Interviewer: Which surface of the target does the binder cover?

Designer: Mostly loops, with a few helix residues, on a MIP18 family-like domain-containing protein from Bifidobacterium gallicum. Every structure and outcome we discuss is computed, not measured.

Interviewer: The target sequence is: MKAIDDIGRATAEDVKEALHQVIDPELGIDVVDLGLVYGIEIDELGRAILTMTLTTPACPLTDLIEDECATTLAGLVEEFRIDWTWTPRWTVNNITPEGREQLAAIGFNLDALPRY

The starting antibody Fv, our first reference, is: VH: DVQLQESGPSLVKPSQTLSLTCSVTGDSIISQYWSWIRKFPGNRLEYMGYVNLIGGTYYNPSLKSRISITRDTSKNQYYLDLNSVTTEDTATYYCANLDLDYWGQGTLVTVSA VL: DIVLTQSPATLSVTPGNSVSLSCRASQSVSDLLHWYQQKSHESPRLLIKAVSERASGIPSRFSGSGSGTDFTLSINSVETEDFGMYFCQQSFSTPFTFGGGTKLEIK

Folding the sequences together gives this model.
Amino acid sequence: MKAIDDIGRATAEDVKEALHQVIDPELGIDVVDLGLVYGIEIDELGRAILTMTLTTPACPLTDLIEDECATTLAGLVEEFRIDWTWTPRWTVNNITPEGREQLAAIGFNLDALPRY
Amino acid sequence: DVQLQESGPSLVKPSQTLSLTCSVTGDSIISQYWSWIRKFPGNRLEYMGYVNLIGGTYYNPSLKSRISITRDTSKNQYYLDLNSVTTEDTATYYCANLDLDYWGQGTLVTVSA
Amino acid sequence: DIVLTQSPATLSVTPGNSVSLSCRASQSVSDLLHWYQQKSHESPRLLIKAVSERASGIPSRFSGSGSGTDFTLSINSVETEDFGMYFCQQSFSTPFTFGGGTKLEIK
């Protein structure tokens, strides 16, 4: 009977894959590749709890990201909630290898930073 | 250790553009967001704006279209331009990172005829 | 803009005694409230970030508490090097804003 409850529900990995469509409006890179998604939990009812941060802890940006998530996750999960956190504070070290490739492609190579 | 140092003129005439440089050592300017803050006589601090990893900016609406923050990644420097200054722009100007845990020493700019 | 109101404006204390400095926000700033110290002719120095987390190198006599709109910086057993200005700052909503400051001075 457990399989009936799980059939057709999004997994945390499905949600993470969908979140690649949510773009940080300042850097133009998706929230997953910027390392802004700290966790994804899916409950037994298909409700998603996203633990997320931002590159700047600013209220207007949380509204923009929540709106994009609502559009992106519509039909994938029953409902979702974003638990915003600022601990640990985001740094460029959170950026995934894929995010670093995107930055390098537009001229910002984080992997070759000099030590000053 | 990240170190920041402001440089530029200490005296600017009204209606001119105030231009300051922040030199950053100990980190690359593309690895963080970088800020300008000013402190008026009377101990009032004002956050002026920041520049992000890819050169995008945020400006305090109180400065309207008078402010410009730019950078030169080859010199590891970022800049403040404040247009059309008045005596009310007299302040100590600081550069800092976004989280405001690294600050420059500050530079007093006086706007006077 | 979120207004941060600090009180008292001036606080006189004998070294060795403890003090509390107040910061009140005009609307909730969640836990994105930070404290800075500025001594004469120096740049501001971060003391406490996110209400209660001491910055690197800050002595344990400094502590922060509060939530939402009401915040407190506490200094246990004030030392002579602690005299100066103290500012709170919010990073919850742009523009980021600072309080008007509390001057801590020797009694």

Numbering runs sequentially along each chain. Binder residues carry VH or VL, and all others are the target's.

VH Tyr50, in CDR-H2, hydrogen-bonds to Glu26 and rests against Thr56. Does VH Tyr50 to Lys improve or worsen binding?

Designer: It is predicted to worsen it greatly, leaving no reliable binding pose. Lysine could pair with glutamate, but a flexible charged chain is probably a poor stand-in for the ring.

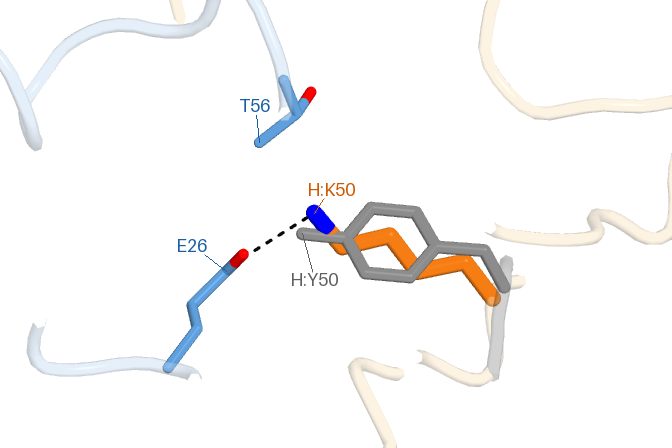
VH Tyr50 to Lys near Glu26 and Thr56, with the old side chain gray, the new one orange and target residues blue. Here and below, any dashes link polar atoms that lie close in one sampled model; the description keeps to bonds found in a majority of the models.

Interviewer: VH Leu98, in CDR-H3, lies against Thr56. How does VH Leu98 to Ile alter recognition?

Designer: Predicted recognition is about unchanged, so the reference stays. Isoleucine only grazes Thr56 and Arg89, and VH Ser28 loses Tyr116. In this setting, the differently branched side chain seems to offer nothing extra.

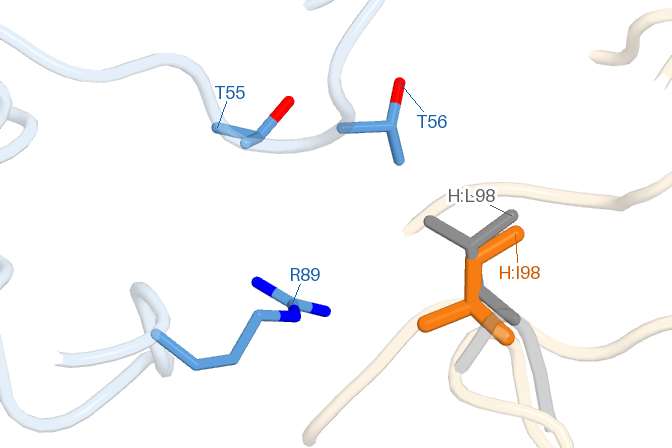
VH Leu98 to Ile near Thr55, Thr56 and Arg89.

Interviewer: VL Leu32 touches Pro57 and Trp86, while VL Phe92 contacts Cys59 and makes a backbone hydrogen bond with it. What do VL Leu32 to Trp and VL Phe92 to Trp together do to affinity?

Designer: They lower predicted affinity sharply, and the complex becomes uncertain. Two bulky rings may crowd this edge, though either could be responsible.

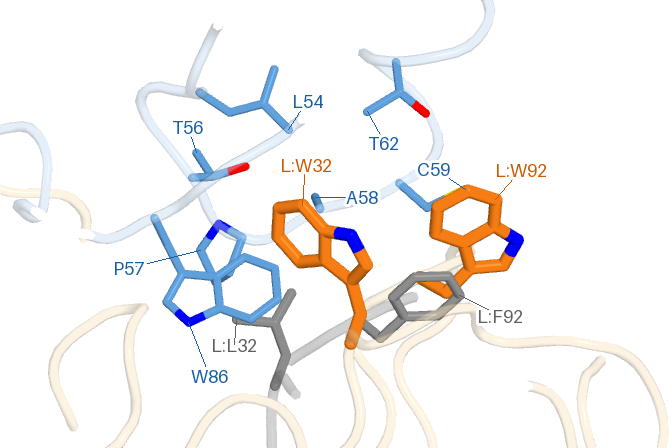
VL Leu32 to Trp and VL Phe92 to Trp near Pro57, Cys59 and Trp86.

Interviewer: VH Leu53, in CDR-H2, nestles against Trp90 and Val92. Should I expect VH Leu53 to Val to leave binding intact?

Designer: Expect a change for the worse. Valine touches Leu27 instead, while VH Ser28 loses Leu113 and VH Ile30 loses Phe108. It is probably too short to reach leucine's hydrophobic partners.

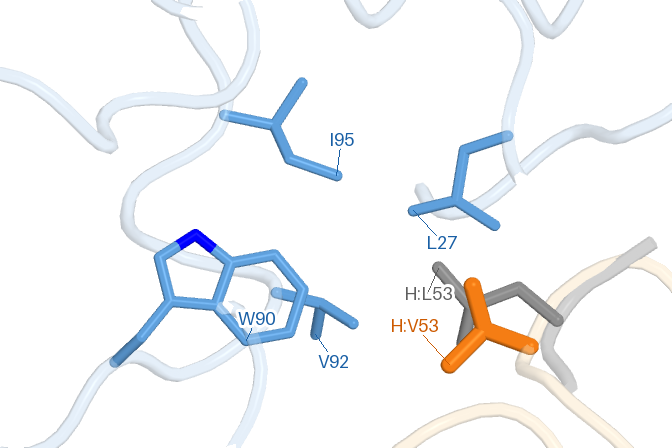
VH Leu53 to Val near Leu27, Trp90 and Val92.

Interviewer: VH Asn52 sits against Leu27, and VL Thr94 skims Ala58. Does VH Asn52 to Leu with VL Thr94 to Tyr help or hurt binding?

Designer: It hurts badly in the prediction, which finds no convincing complex. Losing a polar amide or adding a large ring could each disturb the fit, and this mutant cannot separate them.

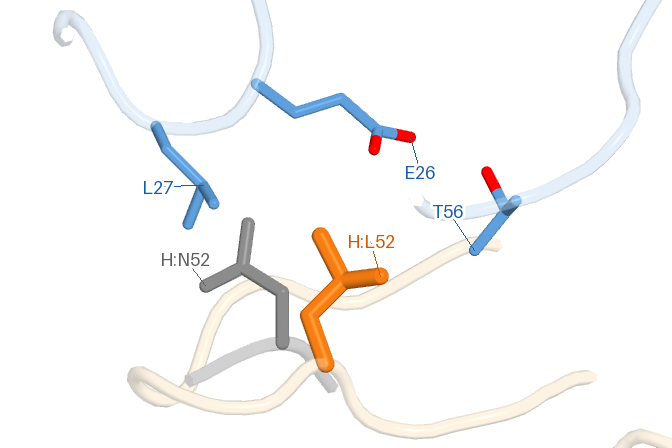
VH Asn52 to Leu near Glu26, Leu27 and Thr56.

Interviewer: VH Gly26, in CDR-H1, makes a backbone hydrogen bond with Tyr116. VH Asp99, in CDR-H3, forms a salt bridge with Arg89. How do VH Gly26 to Pro and VH Asp99 to Trp alter recognition?

Designer: Predicted recognition improves, and this mutant becomes the reference. Proline keeps the backbone bond and adds contact with Arg115, while tryptophan spreads over Pro57, Trp86 and Arg89. VH Asp101 takes over the Arg89 salt bridge, and VH Asp27 forms one with Arg115. On the debit side, VL Lys49 comes near the like-charged Arg89, and VH Ser28 loses Tyr116. A stiffer loop and a broad ring may both help, but neither is tested alone.

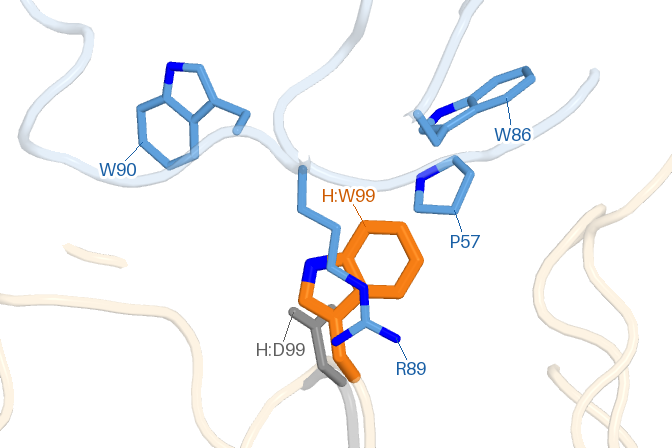
VH Asp99 to Trp near Pro57, Trp86, Arg89 and Trp90.

Interviewer: VH Ile54 touches Leu27 and Phe108. Tell me what VH Ile54 to Phe does to affinity alongside VH Trp99 to Tyr, which replaces that new ring.

Designer: Predicted affinity drops steeply, with no dependable pose. Phenylalanine may overfill its hydrophobic spot, or tyrosine may cover too little of Pro57, Trp86 and Arg89.

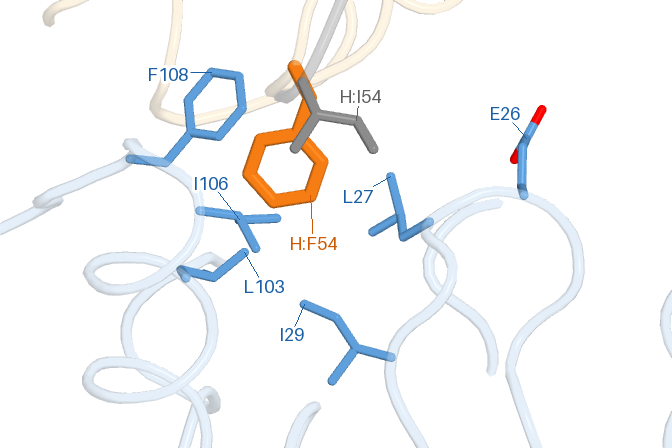
VH Ile54 to Phe near Leu27, Ile106 and Phe108.

Interviewer: Should I expect VH Leu53 to Val with VH Ile54 to Trp to change binding? The old pair touches Trp90, Val92, Leu27 and Phe108.

Designer: Yes, expect it to be much worse, with the pose unresolved. Valine was already unfavorable alone. Both mutants with an aromatic at VH 54 fare badly, hinting at limited room, but each carries another substitution.

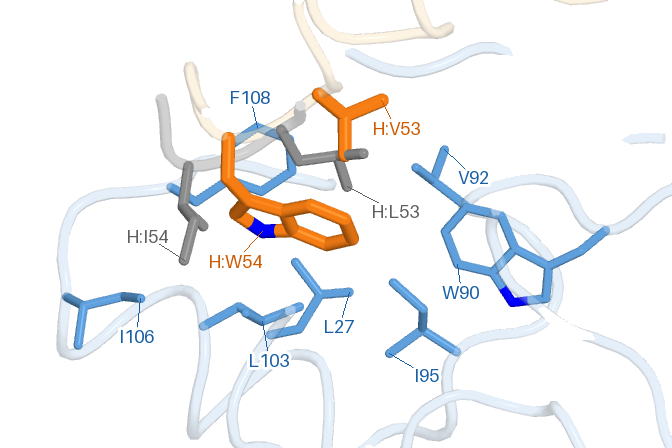
VH Leu53 to Val and VH Ile54 to Trp near Leu27, Trp90, Val92 and Phe108.

Interviewer: VH Ile30 meets the hydrophobic stretch around Phe108, Leu110 and Leu113, and VH Asp101 pairs with Arg89. Does VH Ile30 to Thr with VH Asp101 to Gln improve or worsen binding?

Designer: It worsens predicted binding greatly. Threonine only brushes Phe108, and glutamine finds no stable partner. VH Pro26 and VH Asp27 also let go of the target's tail at Arg115 and Tyr116. Hydrophobic contact and charge pairing disappear together, so either may matter.

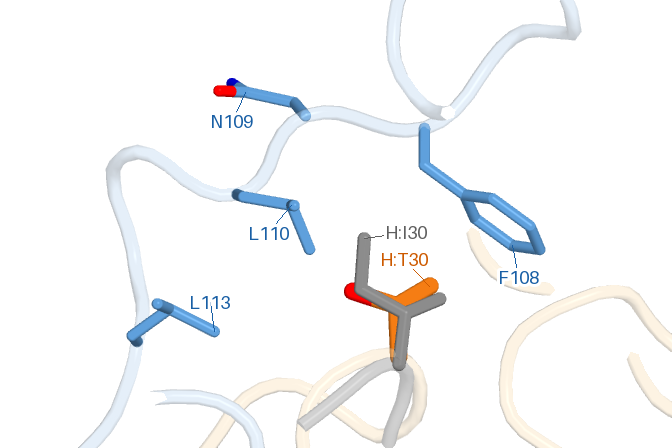
VH Ile30 to Thr near Phe108, Leu110 and Leu113.

Interviewer: VH Leu98 still lies against Thr56, now with tryptophan next door. How does VH Leu98 to Ile alter recognition here?

Designer: Predicted recognition improves, making this the reference. Isoleucine contacts Thr56 and Pro57, VH Trp99 gains Thr55 and Thr56, and VL Thr94 reaches Pro60, although VH Tyr33 loses its hydrogen bond to Glu26. The same substitution was neutral earlier, so its value appears to depend on context, probably the neighboring tryptophan.

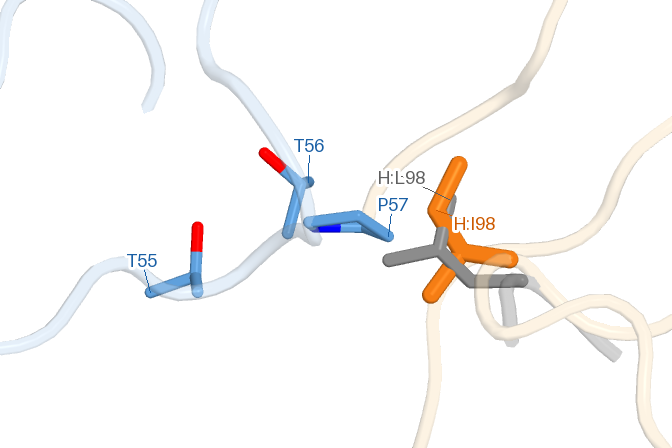
VH Leu98 to Ile near Thr55, Thr56 and Pro57.

Interviewer: In this reference, VL Leu32 touches Trp86 and VL Phe92 merely skims Ala58. What do VL Leu32 to Ala and VL Phe92 to Gln do to affinity?

Designer: They leave predicted affinity about unchanged and are not kept. Alanine loses Trp86, and glutamine still skims Ala58. These side chains seem to contribute little here, even though enlarging both was costly earlier.

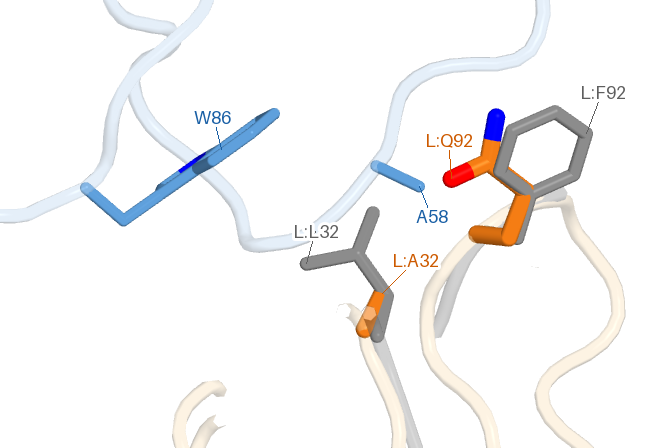
VL Leu32 to Ala and VL Phe92 to Gln near Ala58 and Trp86.

Interviewer: VH Tyr33 hydrogen-bonds to Thr55 and lies against it and Thr56. VH Trp99 covers both threonines, Pro57, Trp86 and Arg89. Should I expect VH Tyr33 to Thr with VH Trp99 to Asp to leave binding intact?

Designer: No, expect it to weaken. Threonine hardly reaches Thr56. Aspartate recovers its Arg89 salt bridge, but VH Asp101 loses its own, VH Ile98 loses Pro57 and VL Thr94 loses Pro60. Exchanging one salt bridge for another apparently cannot make up for removing two rings.

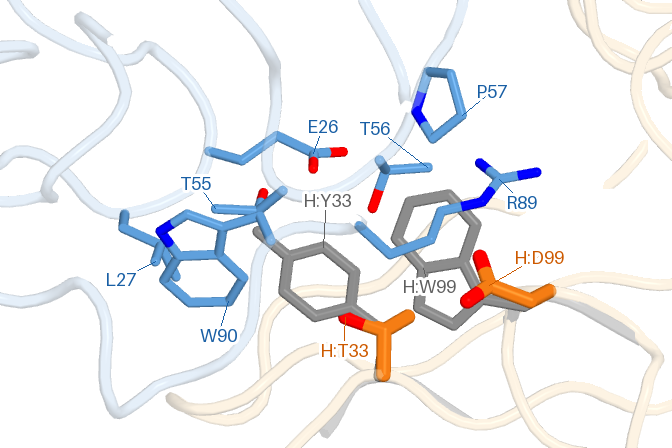
VH Tyr33 to Thr and VH Trp99 to Asp near Thr55, Thr56, Pro57 and Arg89.

Interviewer: VH Tyr33 to Phe removes just the hydroxyl from that neighbor of Thr55 and Thr56. Does it improve or worsen binding?

Designer: Neither; it looks neutral in the prediction, and tyrosine stays. Phenylalanine lacks the hydrogen bond but contacts Glu26, Leu27 and both threonines. VH Asn52 gains hydrogen bonds to Glu26, and VH Leu53 trades Trp90 for Leu27. The hydroxyl seems dispensable, perhaps because these new contacts compensate.

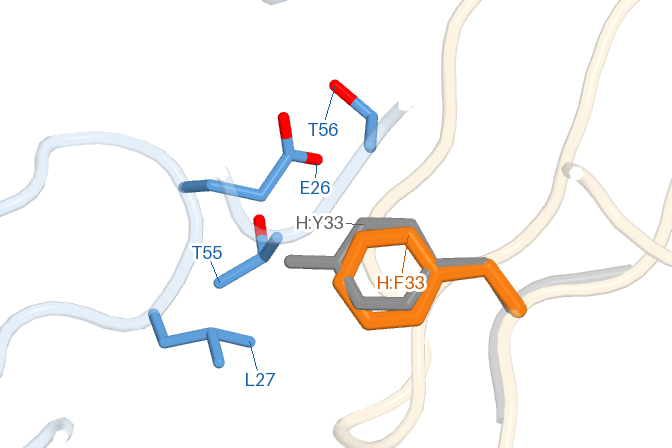
VH Tyr33 to Phe near Glu26, Leu27, Thr55 and Thr56.

Interviewer: How does VH Tyr33 to Gly with VH Ile98 to Val alter recognition? The old residues share Thr56, with tyrosine also on Thr55 and isoleucine on Pro57.

Designer: Predicted recognition worsens. Valine keeps Thr56 and Pro57, whereas glycine makes no lasting contact. The missing ring is the likelier cause, though it is not isolated.

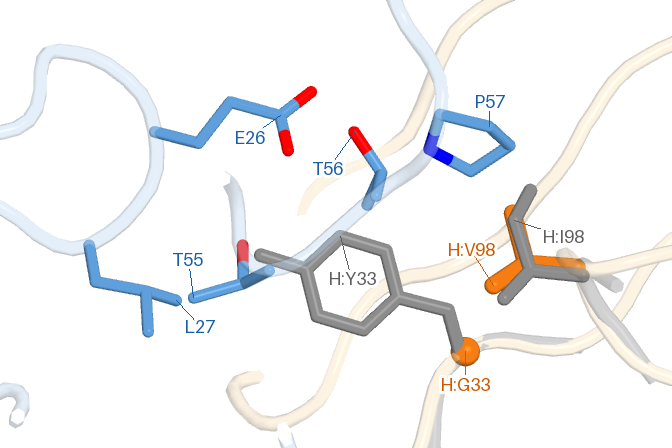
VH Tyr33 to Gly and VH Ile98 to Val near Thr55, Thr56 and Pro57.

Interviewer: VH Pro26 contacts Arg115 and bonds to the Tyr116 backbone, while VL Thr94 touches Pro60. Tell me what VH Pro26 to Ile with VL Thr94 to Asp does to affinity.

Designer: It lowers predicted affinity severely, and no trustworthy pose emerges. Isoleucine may reshape CDR-H1, or a charge may be unwelcome beside the nonpolar Pro60.

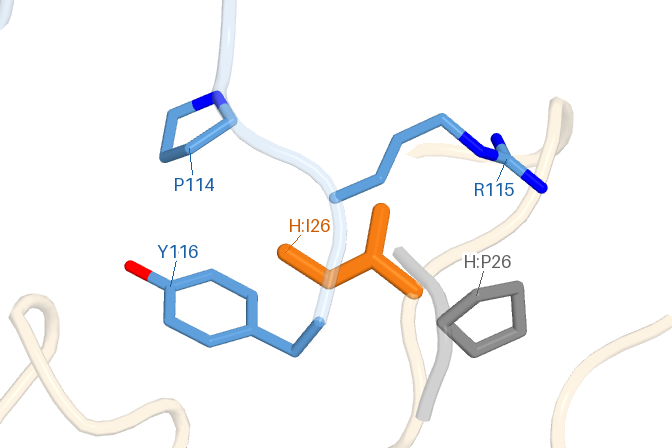
VH Pro26 to Ile, laid onto the reference pose, near Pro114, Arg115 and Tyr116.

Interviewer: VL Ser93, in CDR-L3, just brushes Ala58. Should I expect VL Ser93 to Leu to change binding?

Designer: Expect it to stay about the same, so serine remains. Leucine makes equally slight contact with Ala58, suggesting that this rim position gives a hydrophobic side chain little to bury against.

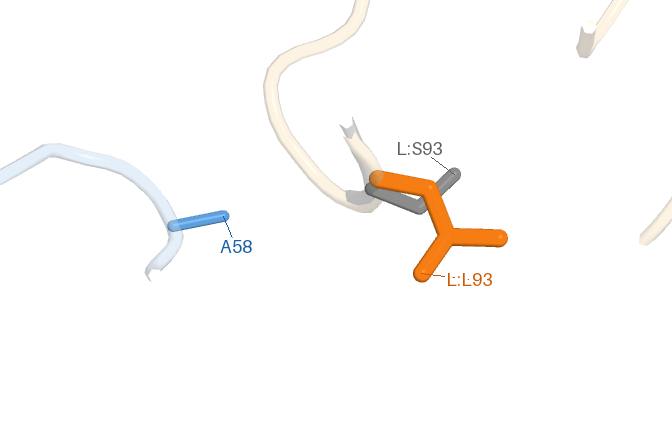
VL Ser93 to Leu near Ala58.

Interviewer: Take the rings on Thr55 and Thr56 again, with tryptophan extending to Pro57, Trp86 and Arg89. Does VH Tyr33 to Leu with VH Trp99 to Gln improve or worsen binding?

Designer: Predicted binding is far worse, and the binder cannot be placed reliably. Neither replacement offers a broad, flat face, which may be what this loop needs, but their shares of the loss are unknown.

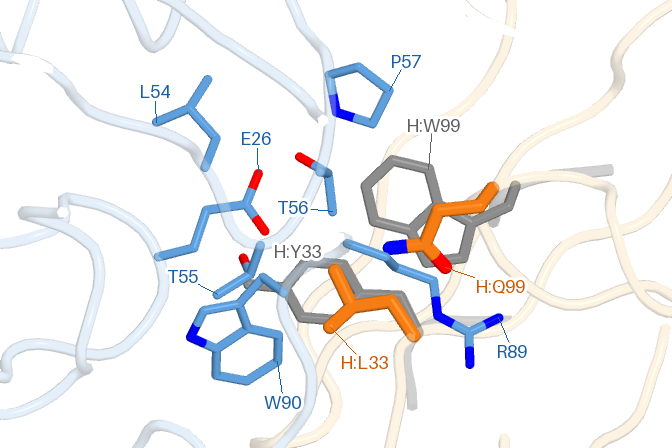
VH Tyr33 to Leu and VH Trp99 to Gln near Thr55, Thr56, Pro57 and Arg89.

Interviewer: VH Tyr50 still rests on Glu26 and hydrogen-bonds to it. How does VH Tyr50 to Thr alter recognition?

Designer: Predicted recognition worsens. Threonine holds no steady contact, VH Asn52 loses Leu27 and VH Trp99 loses Thr55, though VH Leu53 gains Leu27. Given the lysine result too, tyrosine probably supplies both a ring that supports its neighbors and a hydroxyl that reaches Glu26.

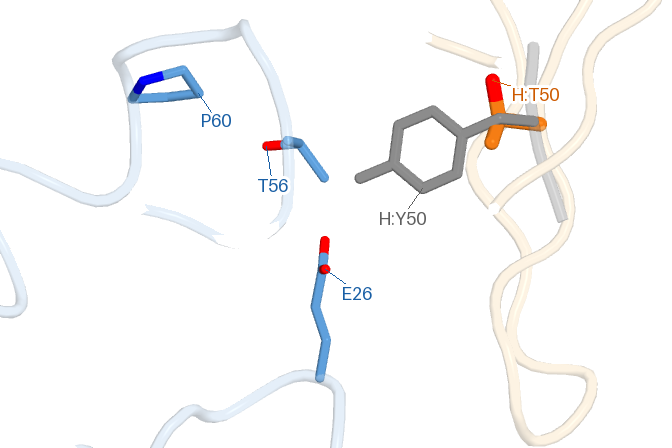
VH Tyr50 to Thr near Glu26, Thr56 and Pro60.

Interviewer: Which design comes out best overall?

Designer: The one carrying VH Gly26 to Pro, VH Leu98 to Ile and VH Asp99 to Trp. It is predicted to bind far better than the start, with a confidently modelled interface.

Its sequence is: VH: DVQLQESGPSLVKPSQTLSLTCSVTPDSIISQYWSWIRKFPGNRLEYMGYVNLIGGTYYNPSLKSRISITRDTSKNQYYLDLNSVTTEDTATYYCANIWLDYWGQGTLVTVSA VL: DIVLTQSPATLSVTPGNSVSLSCRASQSVSDLLHWYQQKSHESPRLLIKAVSERASGIPSRFSGSGSGTDFTLSINSVETEDFGMYFCQQSFSTPFTFGGGTKLEIK

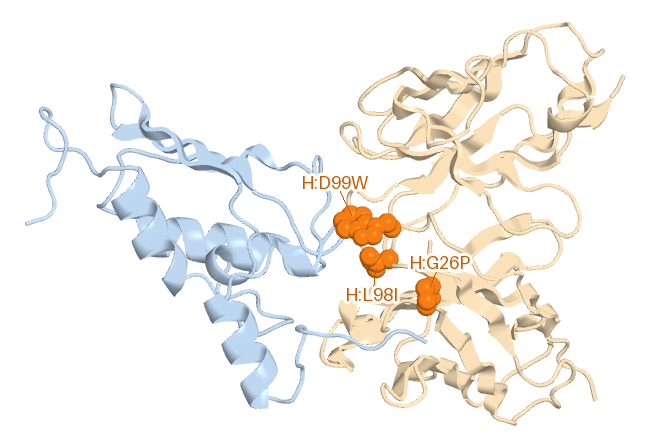
The whole final complex, with the target pale blue, the binder pale orange and side chains that differ from the start as orange spheres.

Interviewer: What does this target want from a binder?

Designer: The predictions favor broad coverage of the target loop from Thr55 to Pro57: tyrosine or phenylalanine at VH 33, isoleucine at VH 98 and tryptophan at VH 99, which also reaches Trp86 and Arg89. They favor tyrosine at VH 50 for Glu26 and leucine at VH 53 for Trp90 and Val92.

With less certainty, since the evidence comes from paired substitutions, they favor isoleucines at VH 30 and VH 54 against the target's leucines and Phe108, proline at VH 26 beside its tail, and aspartate at VH 101 for Arg89. VH Asp27 adds a modelled salt bridge to Arg115.

They count against shortening VH 50 or VH 53, putting lysine at VH 50, and removing both rings at VH 33 and VH 99. Aromatics at VH 54, replacements at VL 94 and paired tryptophans at VL 32 and VL 92 are also suspect. Smaller residues at those last two positions, or leucine at VL 93, appear tolerated but bring no predicted gain.